The target is a STAS domain-containing protein from Amycolatopsis.

Target sequence: MPSMSVPRPRDSRRRASAAFAVTRTGAASVVTTAGELDATVTDQFAALLADELHRQPRALVCDTSAVEFCAARALTILIDMVADAAAARVPFAVVGRRRAVLRPITALGLEQVLPVHRSVEEALDRLTLSADPSGLDAHGSSRR

Starting nanobody (VHH), numbered sequentially like the target: EVQLVESGGGLVQAGGSLRLSCVASGIAISELILAWYRQPPGNERDWVATIHRKHIAYADSVKGRFTVSRDNAKNTLYLQMNSLEPEDTATYYCWDYRRKIWGQGTLVTVSS

A model of the two together, with the target as the first chain:
């Protein structure tokens, strides 16, 4: 007997609409988001991205691959982060080509303002190419 | 309540210029994701430009000819249209993304 009758908190905010995780490597901080980026979590989302930016990572990536809904405020936070990261000289990218994220970007013509990549690997490759001098320097020594 | 009111449309010869205005009420314009759309006679609305804070994007068909700007003291968004072509003939609309609110539109007619 499958028990989908387990009570759901209908009037409670205990069930978060989105989940966030941060993975930090020598190459980047990756903020992973999943679920519904609605008004109940947009302050938390903004604060998390700002906190990671202030750590001055080599790159900041927001992975939206598992986002099912993206409210206007959440899109605004991502757009603002483009400017904030540029001012902090931190390369910034968004990942995840779900309709929930891409559709409002396309509808508003913001693809060039907020490019969305297919994967974290693609995003990091594109950020590395944009940031690297044409390969004539000796800064290729790894810091793994 | 947020309202958007466009103005500045009119009749202009090809090669001419017009400046459209979109006056917002009920909220500061600097906080909005706003877009300009245009609807040619008998056709669907086409995206023209988007502005949010310092970010501006243009449709390829208007890049280099149209410029968006704003005046926060007047709570007004502008669309400066230069080098107008007959294909620019349309009713121009201001649109608030968050609230899905359209203005009433302002007609631009470009004669050849």
């Amino acid at each position: 007997m499958p028990s989908m009758s387990v009570p759901r908190p209908r009037d409670s905010r205990r069930r978060a609409s989105a989940a966030f995780a941060v993975t930090r490597t020598g190459a980047a901080s990756v903020v992973t988001t999943a679920g519904e980026l609605d008004a109940t979590v947009t302050d938390q989302f903004a604060a998390l991205l700002a906190d990671e930016l202030h750590r001055q990572p080599r790159a900041l990536v927001c992975d939206t691959s598992a986002v099912e809904f993206c409210a206007a405020r959440a899109l605004t936070i991502l757009i603002d982060m483009v400017a904030d990261a540029a001012a902090a000289r931190v390369p910034f990218a968004v990942v995840g080509r779900r309709r929930a994220v891409l559709r409002p970007i396309t509808a508003l013509g913001l693809e060039q303002v907020l490019p969305v990549h297919r994967s974290v690997e693609e995003a990091l490759d594109r950020l590395t190419l944009s940031a690297d001098p044409s390969g004539l320097d000796a800064h290729g020594s790894s810091r793994r | 309540e947020v309202q958007l009111v466009e103005s500045g449309g009119g009749l202009v010869q090809a090669g001419g210029s017009l400046r459209l205005s979109c006056v917002a009420s009920g909220i500061a314009i600097s906080e909005l994701i706003l877009a300009w759309y245009r609807q040619p006679p008998g056709n669907e609305r086409d995206w023209v430009a988007t502005i949010h804070r310092k970010h501006i994007a243009y449709a390829d068909s208007v890049k280099g000819r149209f410029t968006v700007s704003r005046d926060n003291a007047k709570n007004t968004l502008y669309l400066q249209m230069n080098s107008l072509e007959p294909e620019d003939t349309a009713t121009y609309y201001c649109w608030d993304y968050r609230r899905k609110i359209w203005g009433q539109g302002t007609l631009v007619t470009v004669s050849s």

All structures and binding outcomes described here come from computation, and none has been measured in an experiment.

Y97I is predicted to destabilize the complex severely relative to the starting design, which serves as the first reference. Y97, in the nanobody's CDR3, rests against target residues A72, L75, P104 and L108, a nonpolar patch on the target's helices. With isoleucine, the model cannot place the nanobody reliably. A short, branched side chain probably cannot span the surface that the aromatic ring covers, and Y97 stays.

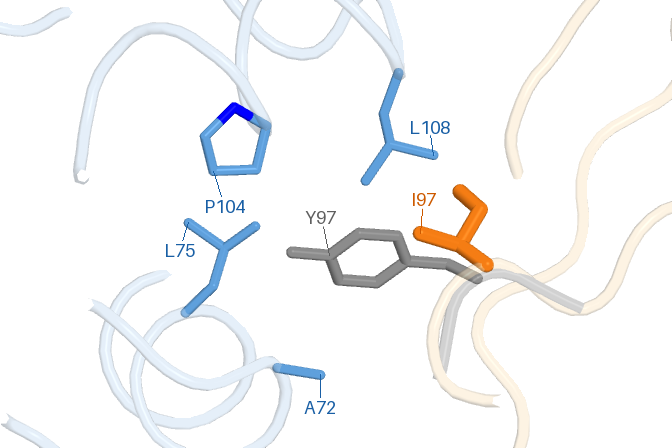
Y97I laid onto the reference pose, with the old side chain in gray, the new one in orange and target residues A72, L75, P104 and L108 in blue. The close-ups each come from a single predicted structure, whose polar contacts are dashed; only those that persist from model to model count as bonds in the text.

T50L, in CDR2, is also predicted to be strongly destabilizing. The nanobody's T50 hydrogen-bonds to the backbone of target L108 and lies against L108 and L110. The leucine variant has no dependable binding pose. Leucine may seem a natural partner for these residues, but it is bulkier than threonine and lacks the hydroxyl, and either difference could matter.

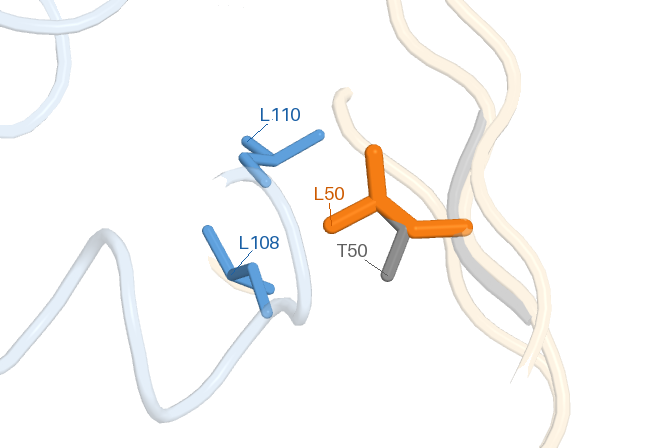
T50L overlaid on the reference pose, beside target L108 and L110.

For H52S/A57Y/Y97L, the prediction is a much less stable complex. In the reference, CDR2 residue H52 touches target T76 and hydrogen-bonds to D80, while the nanobody's A57 only grazes target G109. The variant's placement is too uncertain to assign new contacts. Replacing the Y97 ring with another aliphatic side chain is a plausible cause, though it cannot be separated from the other mutations.

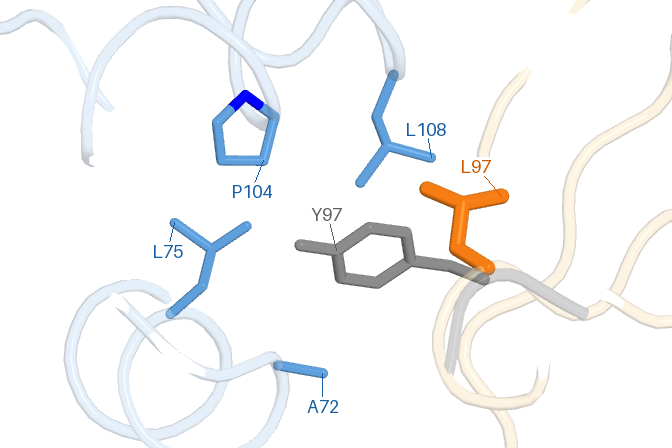
Y97L superimposed on the reference pose, with target A72, L75, P104 and L108.

R98Q is predicted to stabilize the complex. R98, in CDR3, touches target A72 but also brings its positive charge close to target R73. Glutamine keeps the A72 contact without the charge, so relief of repulsion is the likely explanation. Elsewhere, the nanobody's Y58 gains a backbone hydrogen bond with target Q112. This variant becomes the reference.

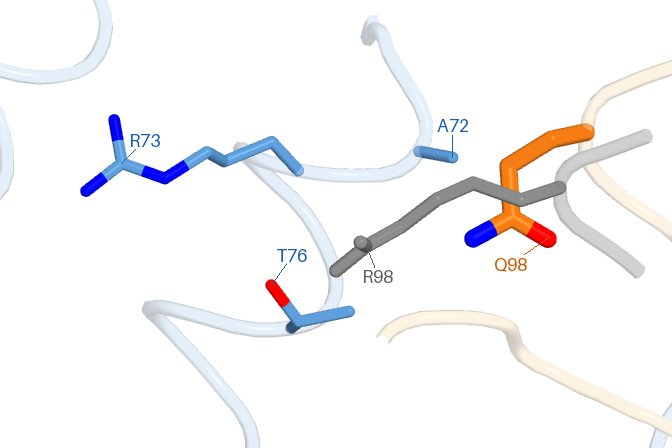
R98Q with target A72, R73 and T76.

Combining T50I/R53H/Y97I destabilizes the predicted complex by a wide margin. The mutations remove the T50 hydroxyl, the Y97 ring and the charge with which CDR2 residue R53 forms a salt bridge to target D80, since histidine is mostly neutral. No reliable pose emerges. Y97I was already very damaging alone, so this variant says little about the other substitutions.

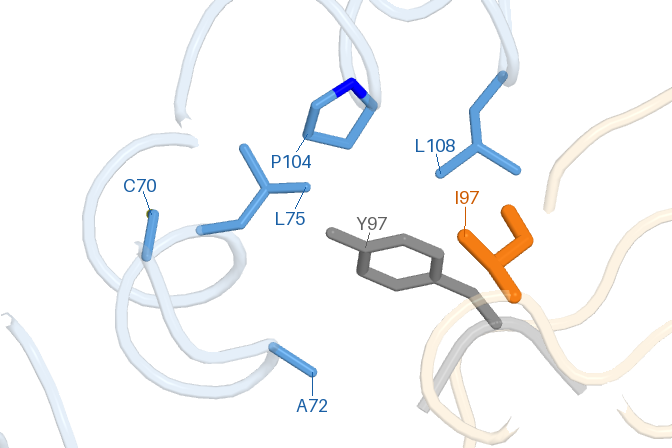
Y97I placed on the reference pose, among target C70, A72, L75, P104 and L108.

With T50P, predicted stability falls sharply. The threonine's hydrogen bond to the target L108 backbone and its packing on that residue give way to an uncertain binding mode. Proline is much smaller than leucine yet fares poorly too, which points to their shared lack of a hydroxyl. It may also distort the nanobody's strand at this position.

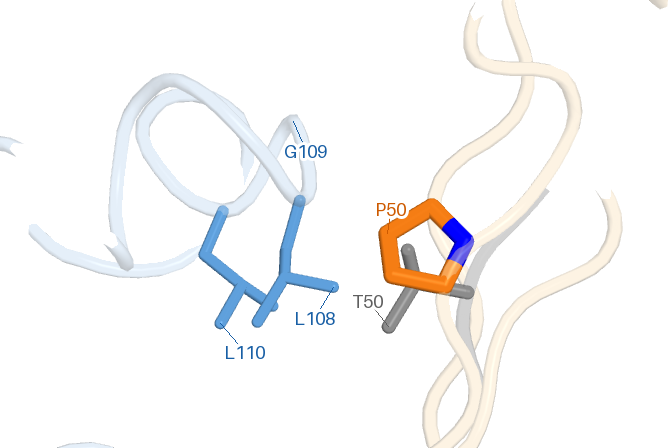
T50P overlaid on the reference pose, next to target L108, G109 and L110.

H52P is predicted to destabilize the complex greatly. In the current reference, the nanobody's H52 lies against target T76, and with proline the model no longer settles on a trustworthy pose. Proline has neither the reach nor the polar group of histidine, and its constrained backbone may reshape CDR2 just ahead of R53.

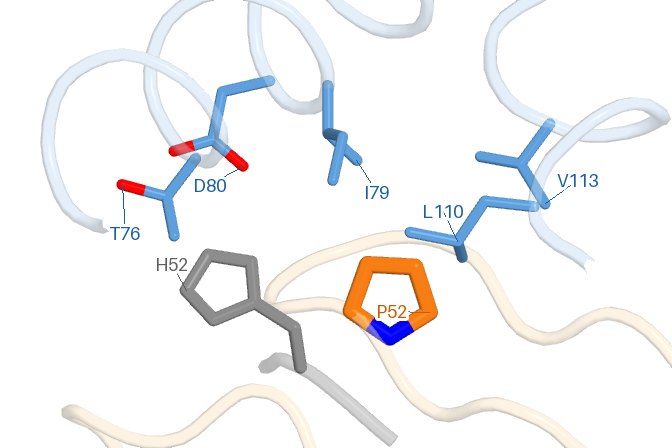
H52P with target T76, I79, D80, L110 and V113.

The variant T50K/H52K/Q98W brings a large predicted destabilization. It replaces the nanobody residues that meet target L108, T76 and A72, respectively, and yields no credible pose. Lysine at 50 would put a charge against nonpolar residues, lysine at 52 gives up a ring, and tryptophan adds considerable bulk at 98. Any of these could contribute, and the reference still carries only R98Q.

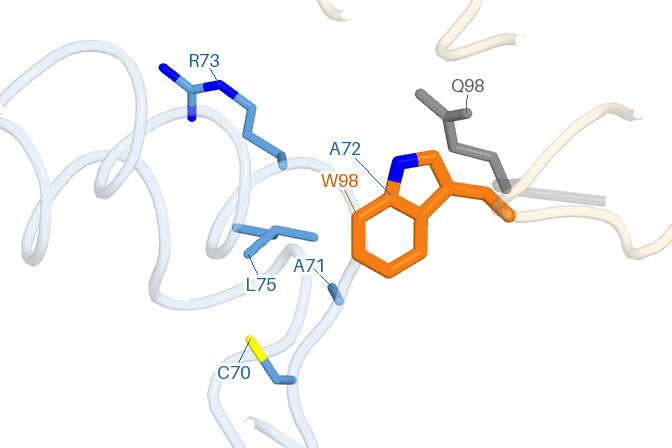
Q98W laid onto the reference pose, near target C70, A71, A72, R73 and L75.

R53G is predicted to destabilize the complex. The arginine's salt bridge with target D80 disappears, and glycine makes no lasting contact with the target. The nanobody's T50 picks up packing on target L110, while its Y58 loses the backbone hydrogen bond to Q112. The salt bridge thus appears to add stability, although the nanobody can still be docked without it.

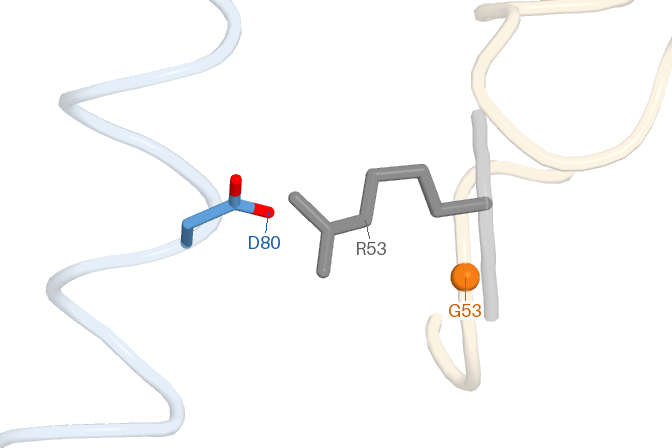
R53G and target D80.

I33L/Y58D/Y97W also lowers the predicted stability of the complex. In CDR1, I33 touches target L75, T76 and L108, whereas leucine keeps only T76 and L108. The nanobody's D58 scarcely reaches target Q112, where Y58 had a backbone hydrogen bond. W97 meets the same target residues as tyrosine did: A72, L75, P104 and L108. That fits the idea that an aromatic ring suits this patch, but the loss cannot be assigned to any one mutation.

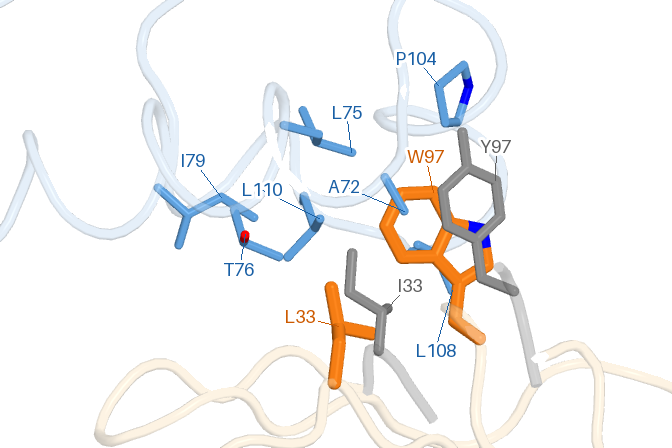
Y97W and I33L with target A72, L75, T76, I79, P104, L108 and L110.

Reversing a charge with R53E is predicted to be destabilizing. In place of the salt bridge, a negative side chain now sits close to the equally negative target D80. As with glycine, the nanobody's T50 gains contact with target L110 and its Y58 loses the bond to Q112. Both results suggest that position 53 should be positively charged.

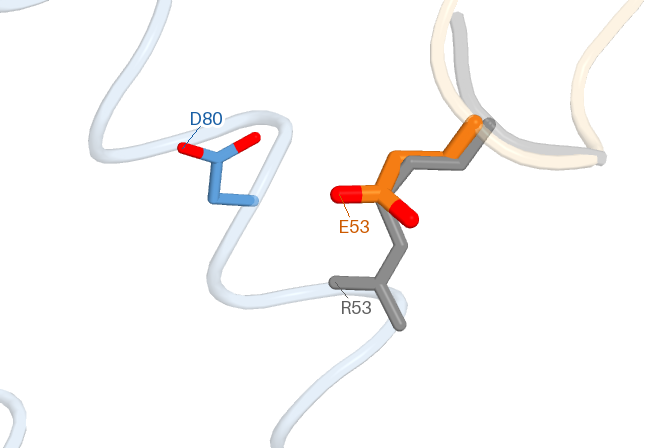
R53E beside target D80, with the old binder laid onto the new pose.

R53K is predicted to stabilize the complex greatly. Lysine preserves the salt bridge and, in this model, also packs against target D80, while nearby CDR2 residue H55 gains contact with target V82. The shorter side chain may let the loop sit more snugly on the helix, though these modest contact changes do not fully explain so large a gain. K53 joins Q98 in the new reference.

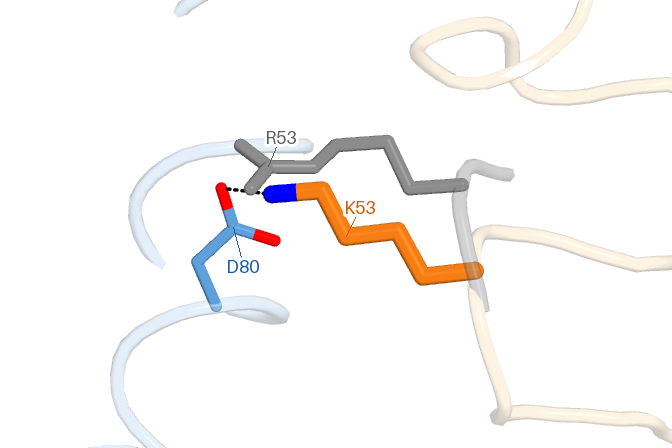
R53K with target D80.

T50L/H55S/Y97F leads to a steep drop in predicted stability. In the reference, H55 lies across target I79, V82 and V113, which serine is probably too small to cover. Phenylalanine keeps a ring at 97, while leucine again removes the T50 hydroxyl that bonds to the target L108 backbone. The variant cannot be positioned with confidence. T50L alone had a similar effect, so whether F97 is tolerated remains open.

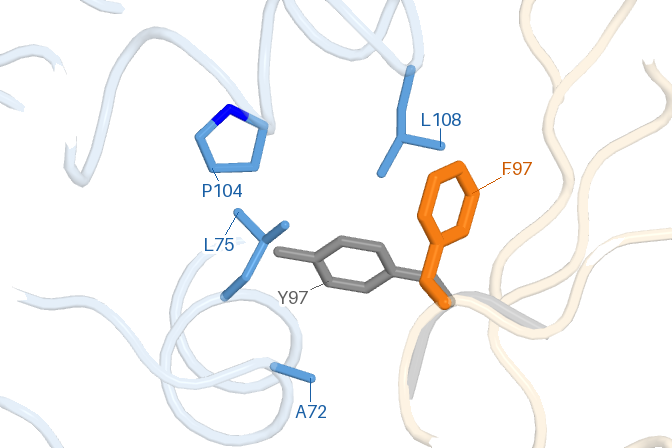
Y97F superimposed on the reference pose, with target A72, L75, P104 and L108.

Together, I33V/H52Y/H55F are predicted to stabilize the complex. The nanobody's V33 touches target L108, where I33 in the reference touches L75 and T76. Y52 retains histidine's contacts with target T76 and I79 and its hydrogen bond to D80, and adds packing on D80. F55 keeps target I79, V82 and V113 and extends to A83, a nonpolar surface that should suit phenylalanine.

The nanobody's A57 and Y58 both lose their interactions with target Q112, so those appear dispensable. Broader aromatic coverage may account for the gain, but no mutation in this set is tested alone. All three are carried into the reference.

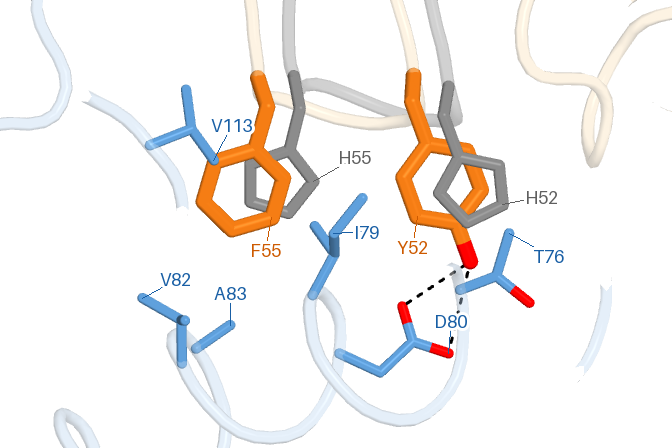
H55F and H52Y with target T76, I79, D80, V82, A83 and V113.

L32A leaves the predicted stability of the complex essentially unchanged. Neither leucine nor alanine at this CDR1 position makes a persistent contact with the target, which probably explains the indifference. The reference keeps L32.

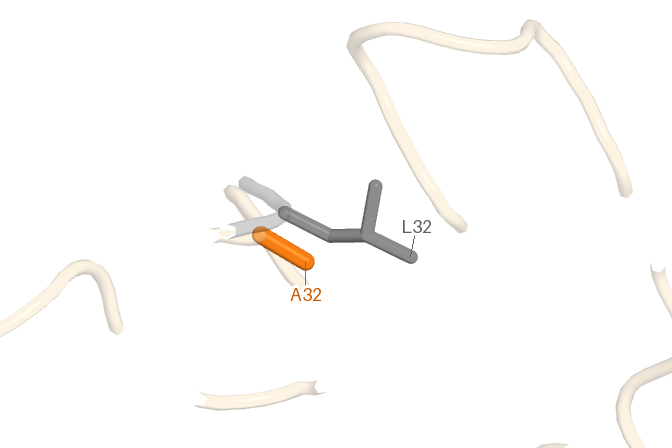
L32A, with no target residue close enough to be drawn.

The best design overall is I33V/H52Y/R53K/H55F/R98Q. Its interface is modelled with confidence, and it is predicted to form a far more stable complex than the starting nanobody.

Final sequence: EVQLVESGGGLVQAGGSLRLSCVASGIAISELVLAWYRQPPGNERDWVATIYKKFIAYADSVKGRFTVSRDNAKNTLYLQMNSLEPEDTATYYCWDYQRKIWGQGTLVTVSS

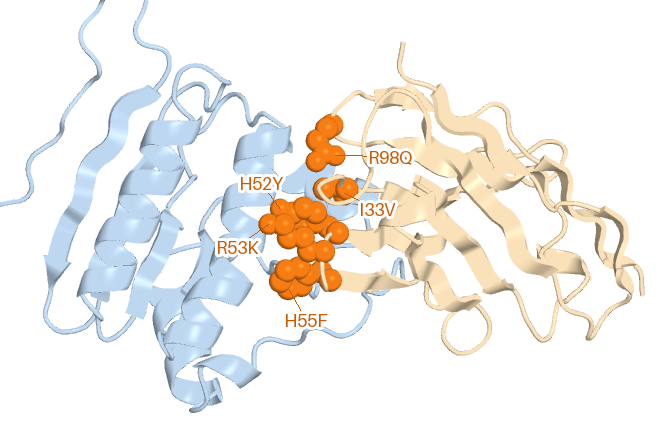
The whole final complex, with the target in pale blue, the nanobody in pale orange and side chains that differ from the start as orange spheres.

The predictions favor a binder that surrounds target L108 with nonpolar side chains and hydrogen-bonds to the backbone there. The nanobody's V33, W47, T50, W95 and Y97 all pack on L108. T50 and framework W47 bond to its backbone, and framework Y37 bonds to that of target A107, although Y37, W47 and W95 are never varied. Position 50 favors threonine, which is small and carries a hydroxyl. Position 97 favors tyrosine, whose ring also covers target A72, L75 and P104.

Along the target helix bearing D80, the predictions favor a positive charge at nanobody position 53, with lysine ahead of arginine. The best combination flanks it with aromatic residues: tyrosine at 52 to cover target T76 and I79 and hydrogen-bond to D80, and phenylalanine at 55 for target I79, V82, A83 and V113. Near target R73, neutral glutamine is preferred to arginine at nanobody position 98.

The changes to avoid, by these predictions, are placing like charges near target D80 or R73, removing the salt bridge at nanobody position 53, putting proline at 50 or 52, and replacing T50 or Y97 with an aliphatic side chain, however hydrophobic the neighboring surface looks.